The target was a bacterial HicB family protein: MKLNLQNVVWKEGRHYVAQCLNVDVASFGNTKKNALENLAEALELYFEDKKSARPVKVSAPTIVTHRFSHA

The starting binder was a nanobody, numbered sequentially along its chain: DVQLVESGGGLVQPGGSLRLSCAASGRTFRNLVMGWFRQAPGKEREFVVAITRRSGTKDAVSLEGRFTISRDNAKNTVYLQINSLRPEDTAVYYCASAPVPRRRGFLQPSGYDYWGQGTLVTVSS

Structure prediction before any mutation:
């Protein structure tokens, strides 16, 4: 079965974090490409272990900025 | 079943350095992430640094890069190099591992399935 998964990658300090939106799997790395490769490896293992897993359908993901002020 | 054993803790002076080791045994081939946590007296266990099987790393930004993780996959061992030690680094240091990292889980103790018993690092002035 072929799955289309939606992943997001971002920088935290000097490291990248990659998150799948459809299942609770994430990874990290020293570059964007490395983080995504590590995420792909984690996803392969996740689905191997959970063959009945049902990814959440995600439609139109959007990044919205909310500026907070706190003391 | 994965077993983790830390070693290398001890008493050091401020400004010194220390290298901790975490030897993993058992069914380790599925451990995609290993990390170091620490717990100071009276505080909760906090994230220090983590490493993936392909040597990707992520550290806690507040630690200013003084903590470096590396791994030797042939020995199933992860190392923590601690430089420029300060009294606030005094803590029990724990090694942890998980097969599949989760979004906020790799930064929190609850995201790890296996833990060592810890090794004490004391930085005294």
């Amino acid at each position: 079965m072929k799955l289309n998964l939606q992943n997001v990658v971002w920088k935290e300090g000097r490291h990248y974090v990659a998150q799948c939106l459809n299942v609770d799997v994430a990874s990290f790395g020293n570059t964007k490409k490395n983080a995504l490769e590590n995420l792909a490896e984690a996803l392969e293992l996740y689905f191997e272990d959970k063959k009945s897993a049902r990814p959440v359908k995600v439609s139109a993901p959007t990044i919205v900025t909310h500026r907070f002020s706190h003391a | 079943d994965v077993q983790l054993v830390e070693s290398g803790g001890g008493l050091v002076q401020p400004g010194g350095s220390l290298r901790l080791s975490c030897a993993a045994s058992g069914r380790t081939f599925r451990n995609l992430v290993m990390g170091w946590f620490r717990q100071a007296p009276g505080k909760e266990r906090e994230f220090v640094v983590a490493i993936t099987r392909r040597s990707g790393t992520k550290d806690a930004v507040s630690l200013e890069g003084r903590f470096t993780i590396s791994r030797d996959n042939a020995k199933n061992t992860v190392y923590l190099q601690i430089n420029s030690l300060r009294p606030e680094d005094t803590a029990v240091y724990y090694c942890a591992s998980a097969p599949v990292p989760r979004r906020r889980g790799f930064l929190q103790p609850s995201g790890y399935d296996y833990w060592g018993q810890g090794t004490l690092v004391t930085v005294s002035s």

All structures and binding effects described here, however plausible, were computed rather than measured.

## Variant 1

Leu32Gly/Val100Thr, in CDR1 and CDR3, came out behind the starting design in the prediction. Neither molecule could be placed reliably on the target, so contacts did not explain the difference. Both substitutions reduced hydrophobic surface, which may have contributed. The starting design remained the reference, the best design so far and the parent of the next variant.

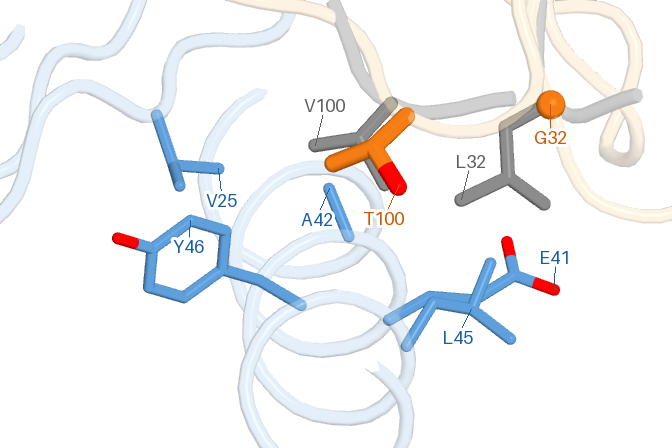
Leu32Gly/Val100Thr is shown near target Val25, Glu41, Leu45 and Tyr46, with old side chains gray, new ones orange and target residues blue. The close-ups each come from a single predicted structure, whose polar contacts are dashed; the text follows the consensus of the predictions, so the two can differ.

## Variant 2

Lys58Ala/Phe106Trp raised computed binding and became the reference. Unlike its parent, it adopted a well-defined pose. Ala58 in CDR2 lay against target His15 and Phe28, while Trp106 in CDR3 covered the target's strand residues Val17, Ala26, Ser27 and Phe28. A methyl group and a broad indole ring plausibly suited this largely nonpolar surface, although their contributions could not be separated.

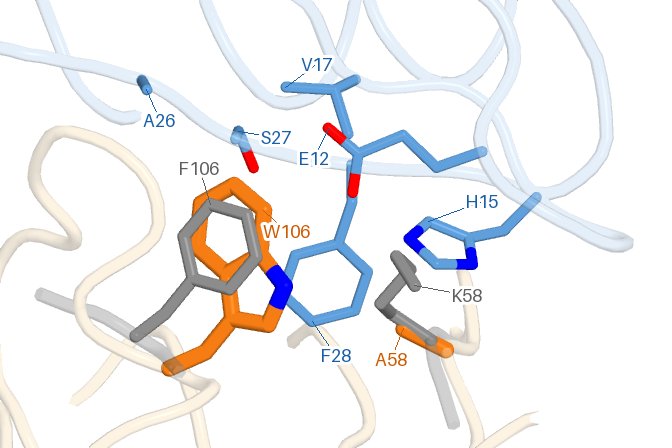
Lys58Ala/Phe106Trp is shown with target His15, Val17, Ala26, Ser27 and Phe28.

## Variant 3

With Ala58Gly/Asp59Asn in CDR2, the modelled interaction got weaker. Ala58 had packed against target His15 and Phe28, and Asp59 had formed a salt bridge with target Arg14. In their place, the Gly58 backbone hydrogen-bonded to target Asn30 and Asn34, and Asn59 to target Asn38. Binder Arg54 also switched from target Glu41 to Glu37. The loop apparently shifted, and its new bonds did not repay the lost packing and charge pairing.

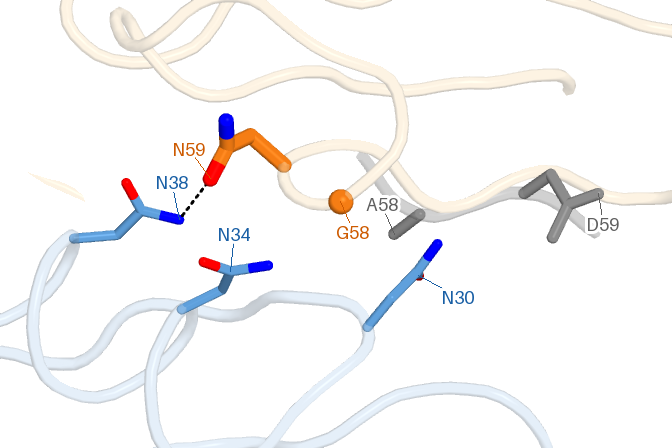
Ala58Gly/Asp59Asn appears beside target Asn30, Asn34 and Asn38, with the old binder laid onto the new pose.

## Variant 4

Leu32Tyr/Ile51Tyr was predicted to destabilize the complex. In the reference, Leu32 in CDR1 rested on the target's helical residues Glu41, Ala42 and Leu45, and Ile51 in CDR2 only grazed target Phe28. The variant had no dependable pose, so crowding by either aromatic ring was only a possible explanation.

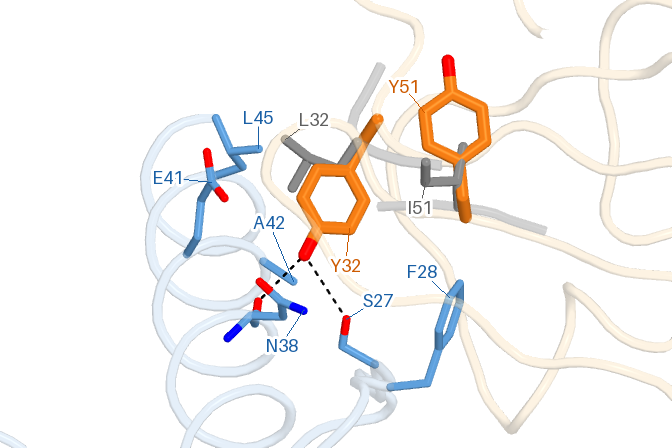
Leu32Tyr/Ile51Tyr is shown with target Phe28, Glu41, Ala42 and Leu45.

## Variant 5

Ser55Tyr/Leu107Asn left computed binding about the same and was not retained. In CDR2, Ser55 had brushed target Asn30, and Tyr55 bonded to it through the backbone, which requires no particular side chain. CDR3 position 107 made no lasting target contact as either residue. Elsewhere, gains such as packing of binder Arg103 on target Trp10 accompanied the loss of binder Ala50 packing on target Phe28.

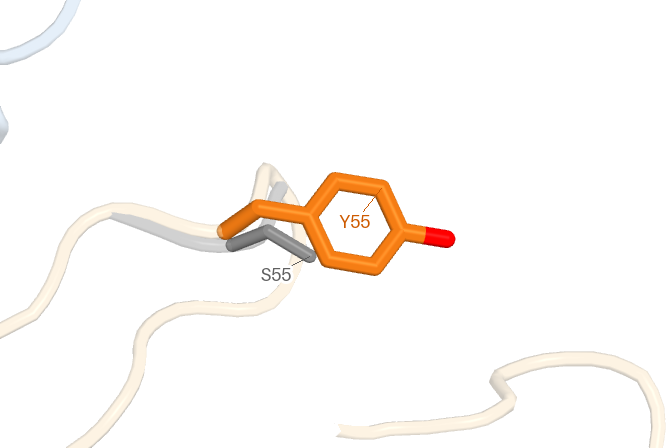
Ser55Tyr is shown with no target residue close enough to be drawn.

## Variant 6

Arg54Gly/Arg103Tyr came out far ahead in the prediction and was carried forward. In CDR3, Arg103 had lain against target Gln19, whereas Tyr103 packed against target Trp10, Glu12 and Val17 and hydrogen-bonded to Glu12. In CDR2, position 54 traded a salt bridge with target Glu41 for a backbone hydrogen bond to target Asn34, and the neighbouring Ser55 backbone bonded to target Asn30. The gain may have come from the phenol's fit to a partly nonpolar, partly acidic patch, from glycine letting CDR2 settle, or from both.

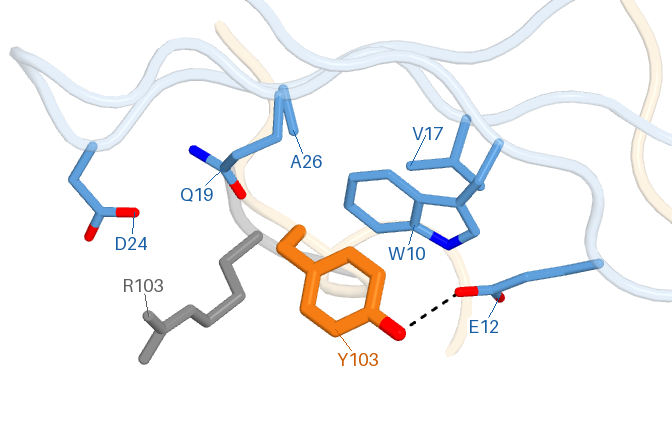
Arg103Tyr is shown among target Trp10, Glu12, Val17 and Gln19.

## Variant 7

For Arg53Leu/Tyr103Ser, computed binding went down sharply, and no reliable pose emerged. Arg53 in CDR2 had packed against target Glu41 and formed a salt bridge with it, a pairing unavailable to leucine. Serine kept a hydroxyl at binder position 103 but lacked the ring that had covered target Trp10 and Val17. Either loss could have mattered.

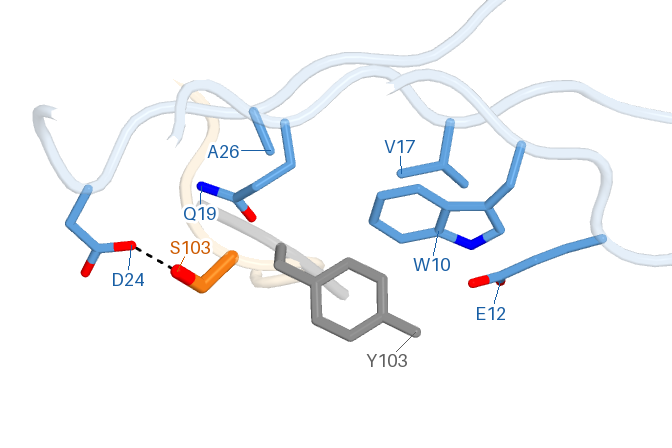
Tyr103Ser is shown among target Trp10, Glu12, Val17 and Gln19.

## Variant 8

Leu32Tyr/Pro99Arg made the modelled interaction much weaker. Where Pro99 in CDR3 had only skimmed target Leu45, Arg99 packed against it and formed salt bridges with target Glu48 and Asp49. However, Tyr32 lost leucine's hold on the target helix, and binder Arg30 lost its salt bridge to target Asp49. The new arginine may have displaced an existing partner while useful hydrophobic packing disappeared.

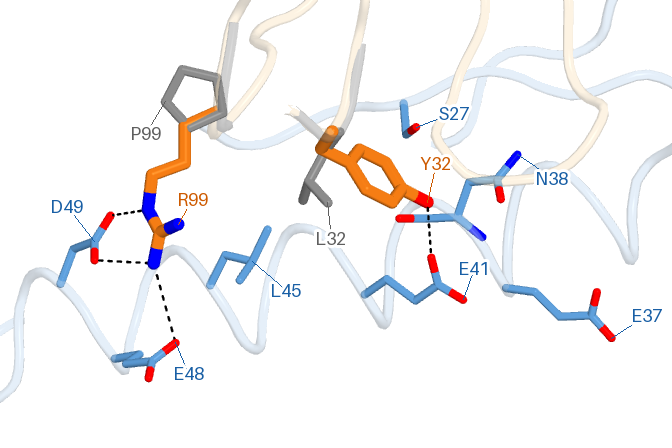
Leu32Tyr/Pro99Arg appears with target Glu41, Leu45, Glu48 and Asp49.

## Variant 9

Thr57Asp/Tyr103Val fell far behind in the prediction and could not be positioned with confidence. In the reference, Thr57 in CDR2 had hydrogen-bonded to target Asn30 through both backbone and side chain. Aspartate may have brought an unwelcome charge there, while valine at binder position 103 was probably too short to replace the ring and had no hydroxyl for target Glu12.

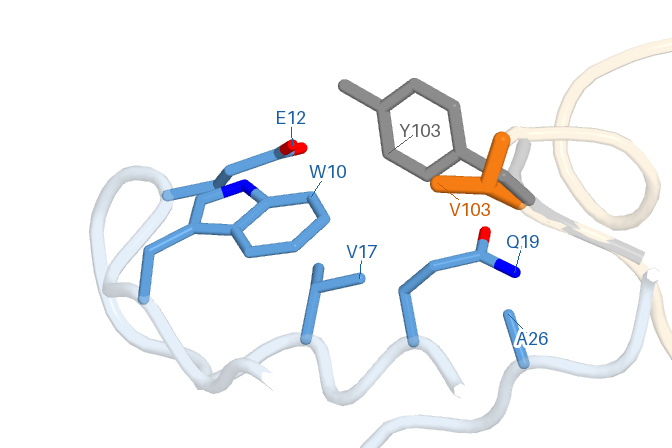
Tyr103Val is shown near target Trp10, Glu12 and Val17.

## Variant 10

Ala98Ile/Pro99Ser, in CDR3, was predicted to stabilize the complex and became the reference. The contacts did not explain this: position 98 had no persistent target contact before or after, position 99 still only grazed target Leu45, and binder Pro101 stopped packing against target Ser27. An indirect effect on loop shape was possible.

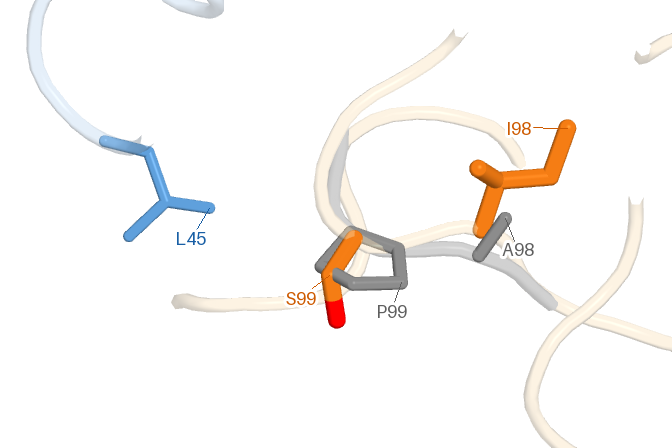
Ala98Ile/Pro99Ser is shown beside target Leu45.

## Variant 11

Leu32Met/Val33Leu, in CDR1, lowered computed binding greatly. Leu33 packed against target Phe28 as valine had, but Met32 failed to keep leucine's contacts with target Glu41, Ala42 and Leu45. The salt bridge from binder Arg30 to target Asp49 also vanished, as did the backbone hydrogen bonds from binder Gly54 and Thr57. Because both substitutions preserved hydrophobicity, side-chain shape seemed important here.

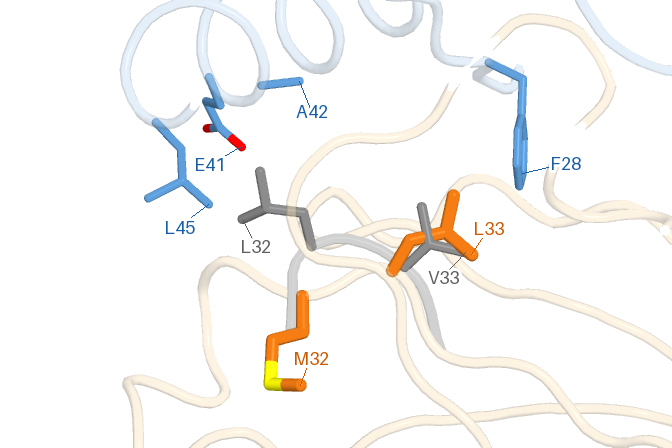
Leu32Met/Val33Leu is shown with target Phe28, Glu41, Ala42 and Leu45.

## Variant 12

With Pro101Arg/Tyr103Phe in CDR3, the modelled interaction got much weaker, and the pose became uncertain. Pro101 had packed against target Ala26 and Ala42 and made a main-chain hydrogen bond with Ala26. A long, charged arginine probably fitted poorly in that spot between strand and helix. Phenylalanine also removed the hydroxyl that had bonded to target Glu12.

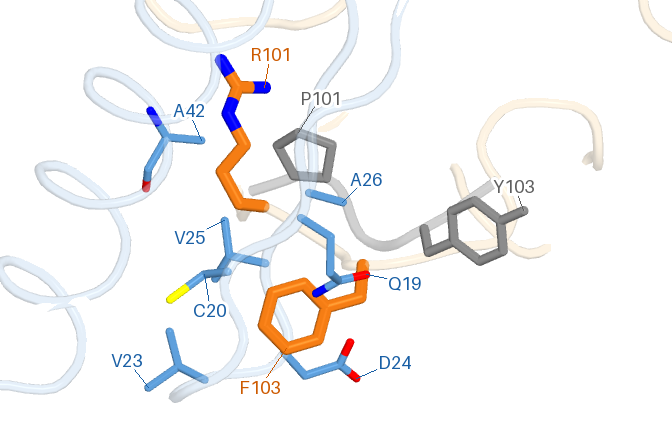
Pro101Arg/Tyr103Phe is laid onto the earlier design's pose, near target Gln19, Asp24, Ala26 and Ala42.

## Variant 13

Val100Ser/Pro101Met was predicted to destabilize the complex severely, and it yielded no trustworthy pose. Val100 had occupied a hydrophobic patch formed by target Val25, Leu45 and Tyr46, which a small, polar serine would cover poorly. Methionine kept binder position 101 nonpolar but gave up proline's compact ring, which may have held the CDR3 backbone in place against target Ala26.

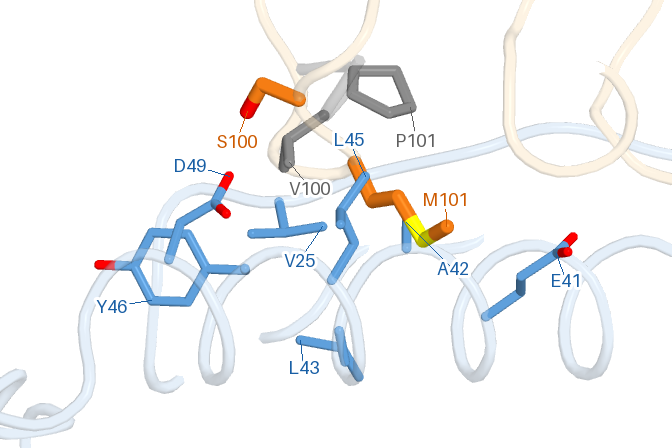
Val100Ser/Pro101Met is laid onto the earlier design's pose, near target Val25, Ala42, Leu45 and Tyr46.

## Variant 14

Gly54Asn/Tyr103Ala came out behind in the prediction. Asn54 replaced glycine's backbone bond to target Asn34 with side-chain bonds to Asn34 and Asn38, while binder Arg53 stopped packing against target Glu41. Ala103 lost tyrosine's contacts and only brushed target Gln19, Asp24 and Ala26. The added polar bonds apparently did not offset these losses, although a defined pose survived without the ring.

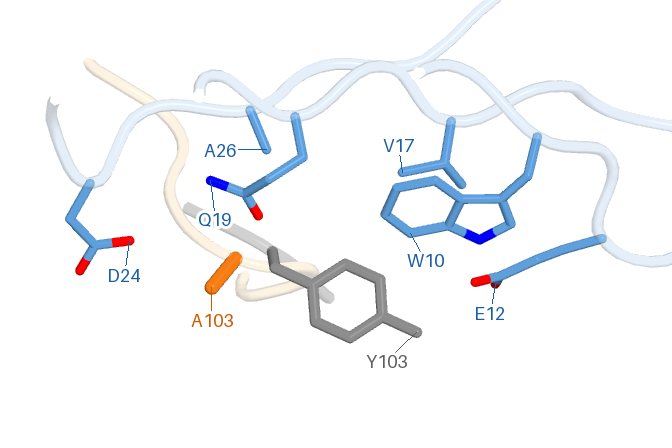
Tyr103Ala is shown among target Trp10, Glu12, Val17, Gln19, Asp24 and Ala26.

## Variant 15

Gly54Ser/Gly56Met, in CDR2, reduced computed binding. Ser54 hydrogen-bonded to target Asn38 in place of Asn34, and Met56 packed against target Gly29, Asn30 and Asn34, which glycine had touched only lightly. Meanwhile, binder Thr52 lost its hydrogen bond to target Asn38, and binder Ser55 and Thr57 lost their backbone bonds to target Asn30. The added bulk probably held the loop away from the surface.

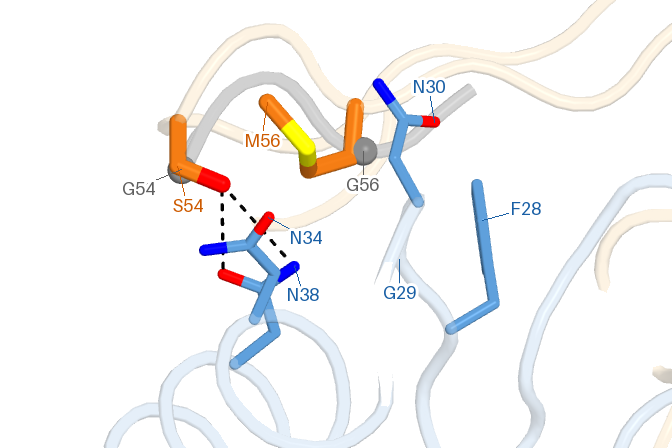
Gly54Ser/Gly56Met appears with target Gly29, Asn30, Asn34 and Asn38.

## Variant 16

Ala50Gly/Ser55Tyr, in CDR2, was about level with the reference in the prediction and was not adopted. Position 50 stayed in marginal contact with target Phe28, and position 55 kept its backbone hydrogen bond to target Asn30. As in variant 5, the side chain at position 55 seemed to matter little.

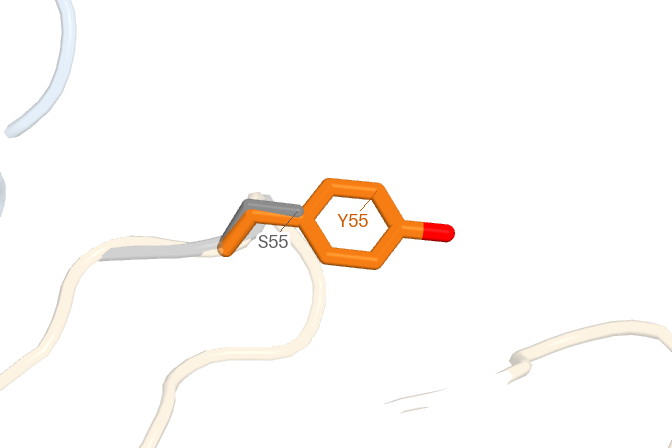
Ser55Tyr is shown without target residues, none being near enough to draw.

## Variant 17

Gly56Leu/Arg104Lys weakened the modelled interaction greatly. Like methionine, Leu56 packed against target Gly29, Asn30 and Asn34, but the backbone bonds from binder Gly54, Ser55 and Thr57 to those asparagines were lost, again suggesting too little room. In CDR3, Lys104 kept the positive charge yet scarcely reached target Glu12, with which arginine had formed a salt bridge.

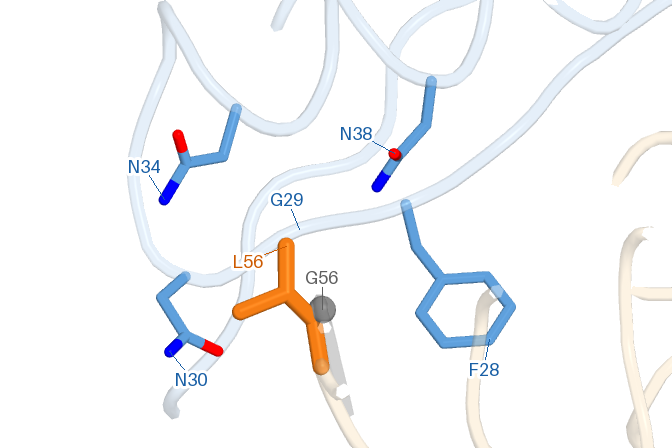
Gly56Leu is shown with target Phe28, Gly29, Asn30 and Asn34.

## Variant 18

For Ser99Tyr/Tyr103Phe, computed binding went down. Tyr99 packed against target Leu45 and Asp49 and hydrogen-bonded to Asp49, where serine had made little contact. Phe103 stayed on target Trp10 and met Gln19, but lost Val17 and Glu12, and binder Arg53 no longer packed against target Glu41. The hydroxyl of Tyr103 may have helped to position its ring, though a cost from Tyr99 could not be excluded.

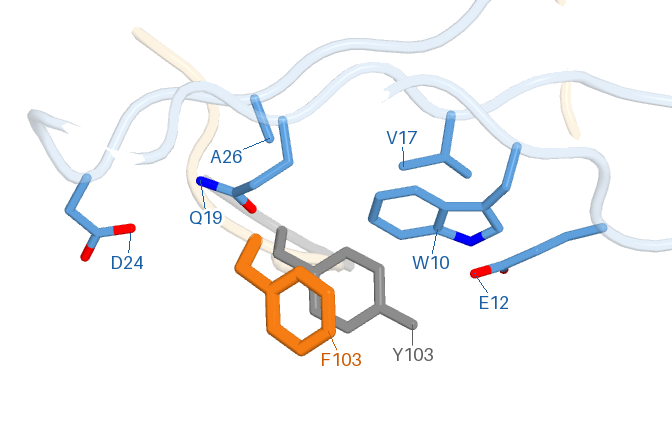
Tyr103Phe is shown among target Trp10, Glu12, Val17 and Gln19.

## Resulting design and target preferences

The best design was variant 10, which carried Arg54Gly/Lys58Ala/Ala98Ile/Pro99Ser/Arg103Tyr/Phe106Trp and came out far ahead of the start in the prediction, with a confidently modelled interface.

Its sequence was: DVQLVESGGGLVQPGGSLRLSCAASGRTFRNLVMGWFRQAPGKEREFVVAITRGSGTADAVSLEGRFTISRDNAKNTVYLQINSLRPEDTAVYYCASISVPRYRGWLQPSGYDYWGQGTLVTVSS

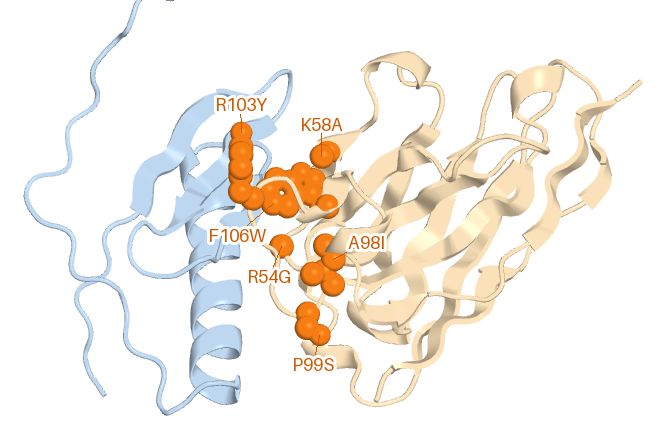
The whole complex is shown with the target pale blue, the binder pale orange and side chains that differ from the start as orange spheres.

Because substitutions were made in pairs, preferences at single positions were inferred. Over the target's strands, the predictions favored aromatic binder residues: Tyr103 against target Trp10, Glu12 and Val17, and Trp106 against target Val17 and Ala26 to Phe28. Small, nonpolar Val33 and Ala58 on the binder also met target Phe28. Along the target helix around Ala42 and Leu45, the predictions favored keeping the binder's hydrophobic Leu32, Val100 and Pro101.

In CDR2, they favored glycine at positions 54 and 56, apparently allowing the backbone to bond to target Asn30 and Asn34, and binder Thr52 to target Asn38. Complementary charges completed the interface: binder Arg30, Arg53, Arg102 and Arg104 paired with target Asp49, Glu41, Asp24 and Glu12, respectively, and binder Asp59 with target Arg14.

The predictions tolerated the changes tried at binder positions 50, 55 and 107. They disfavored variants that replaced Leu32, Val100, Pro101 or Tyr103, or placed large side chains at 56 or 99, where new contacts were accompanied by the loss of established ones.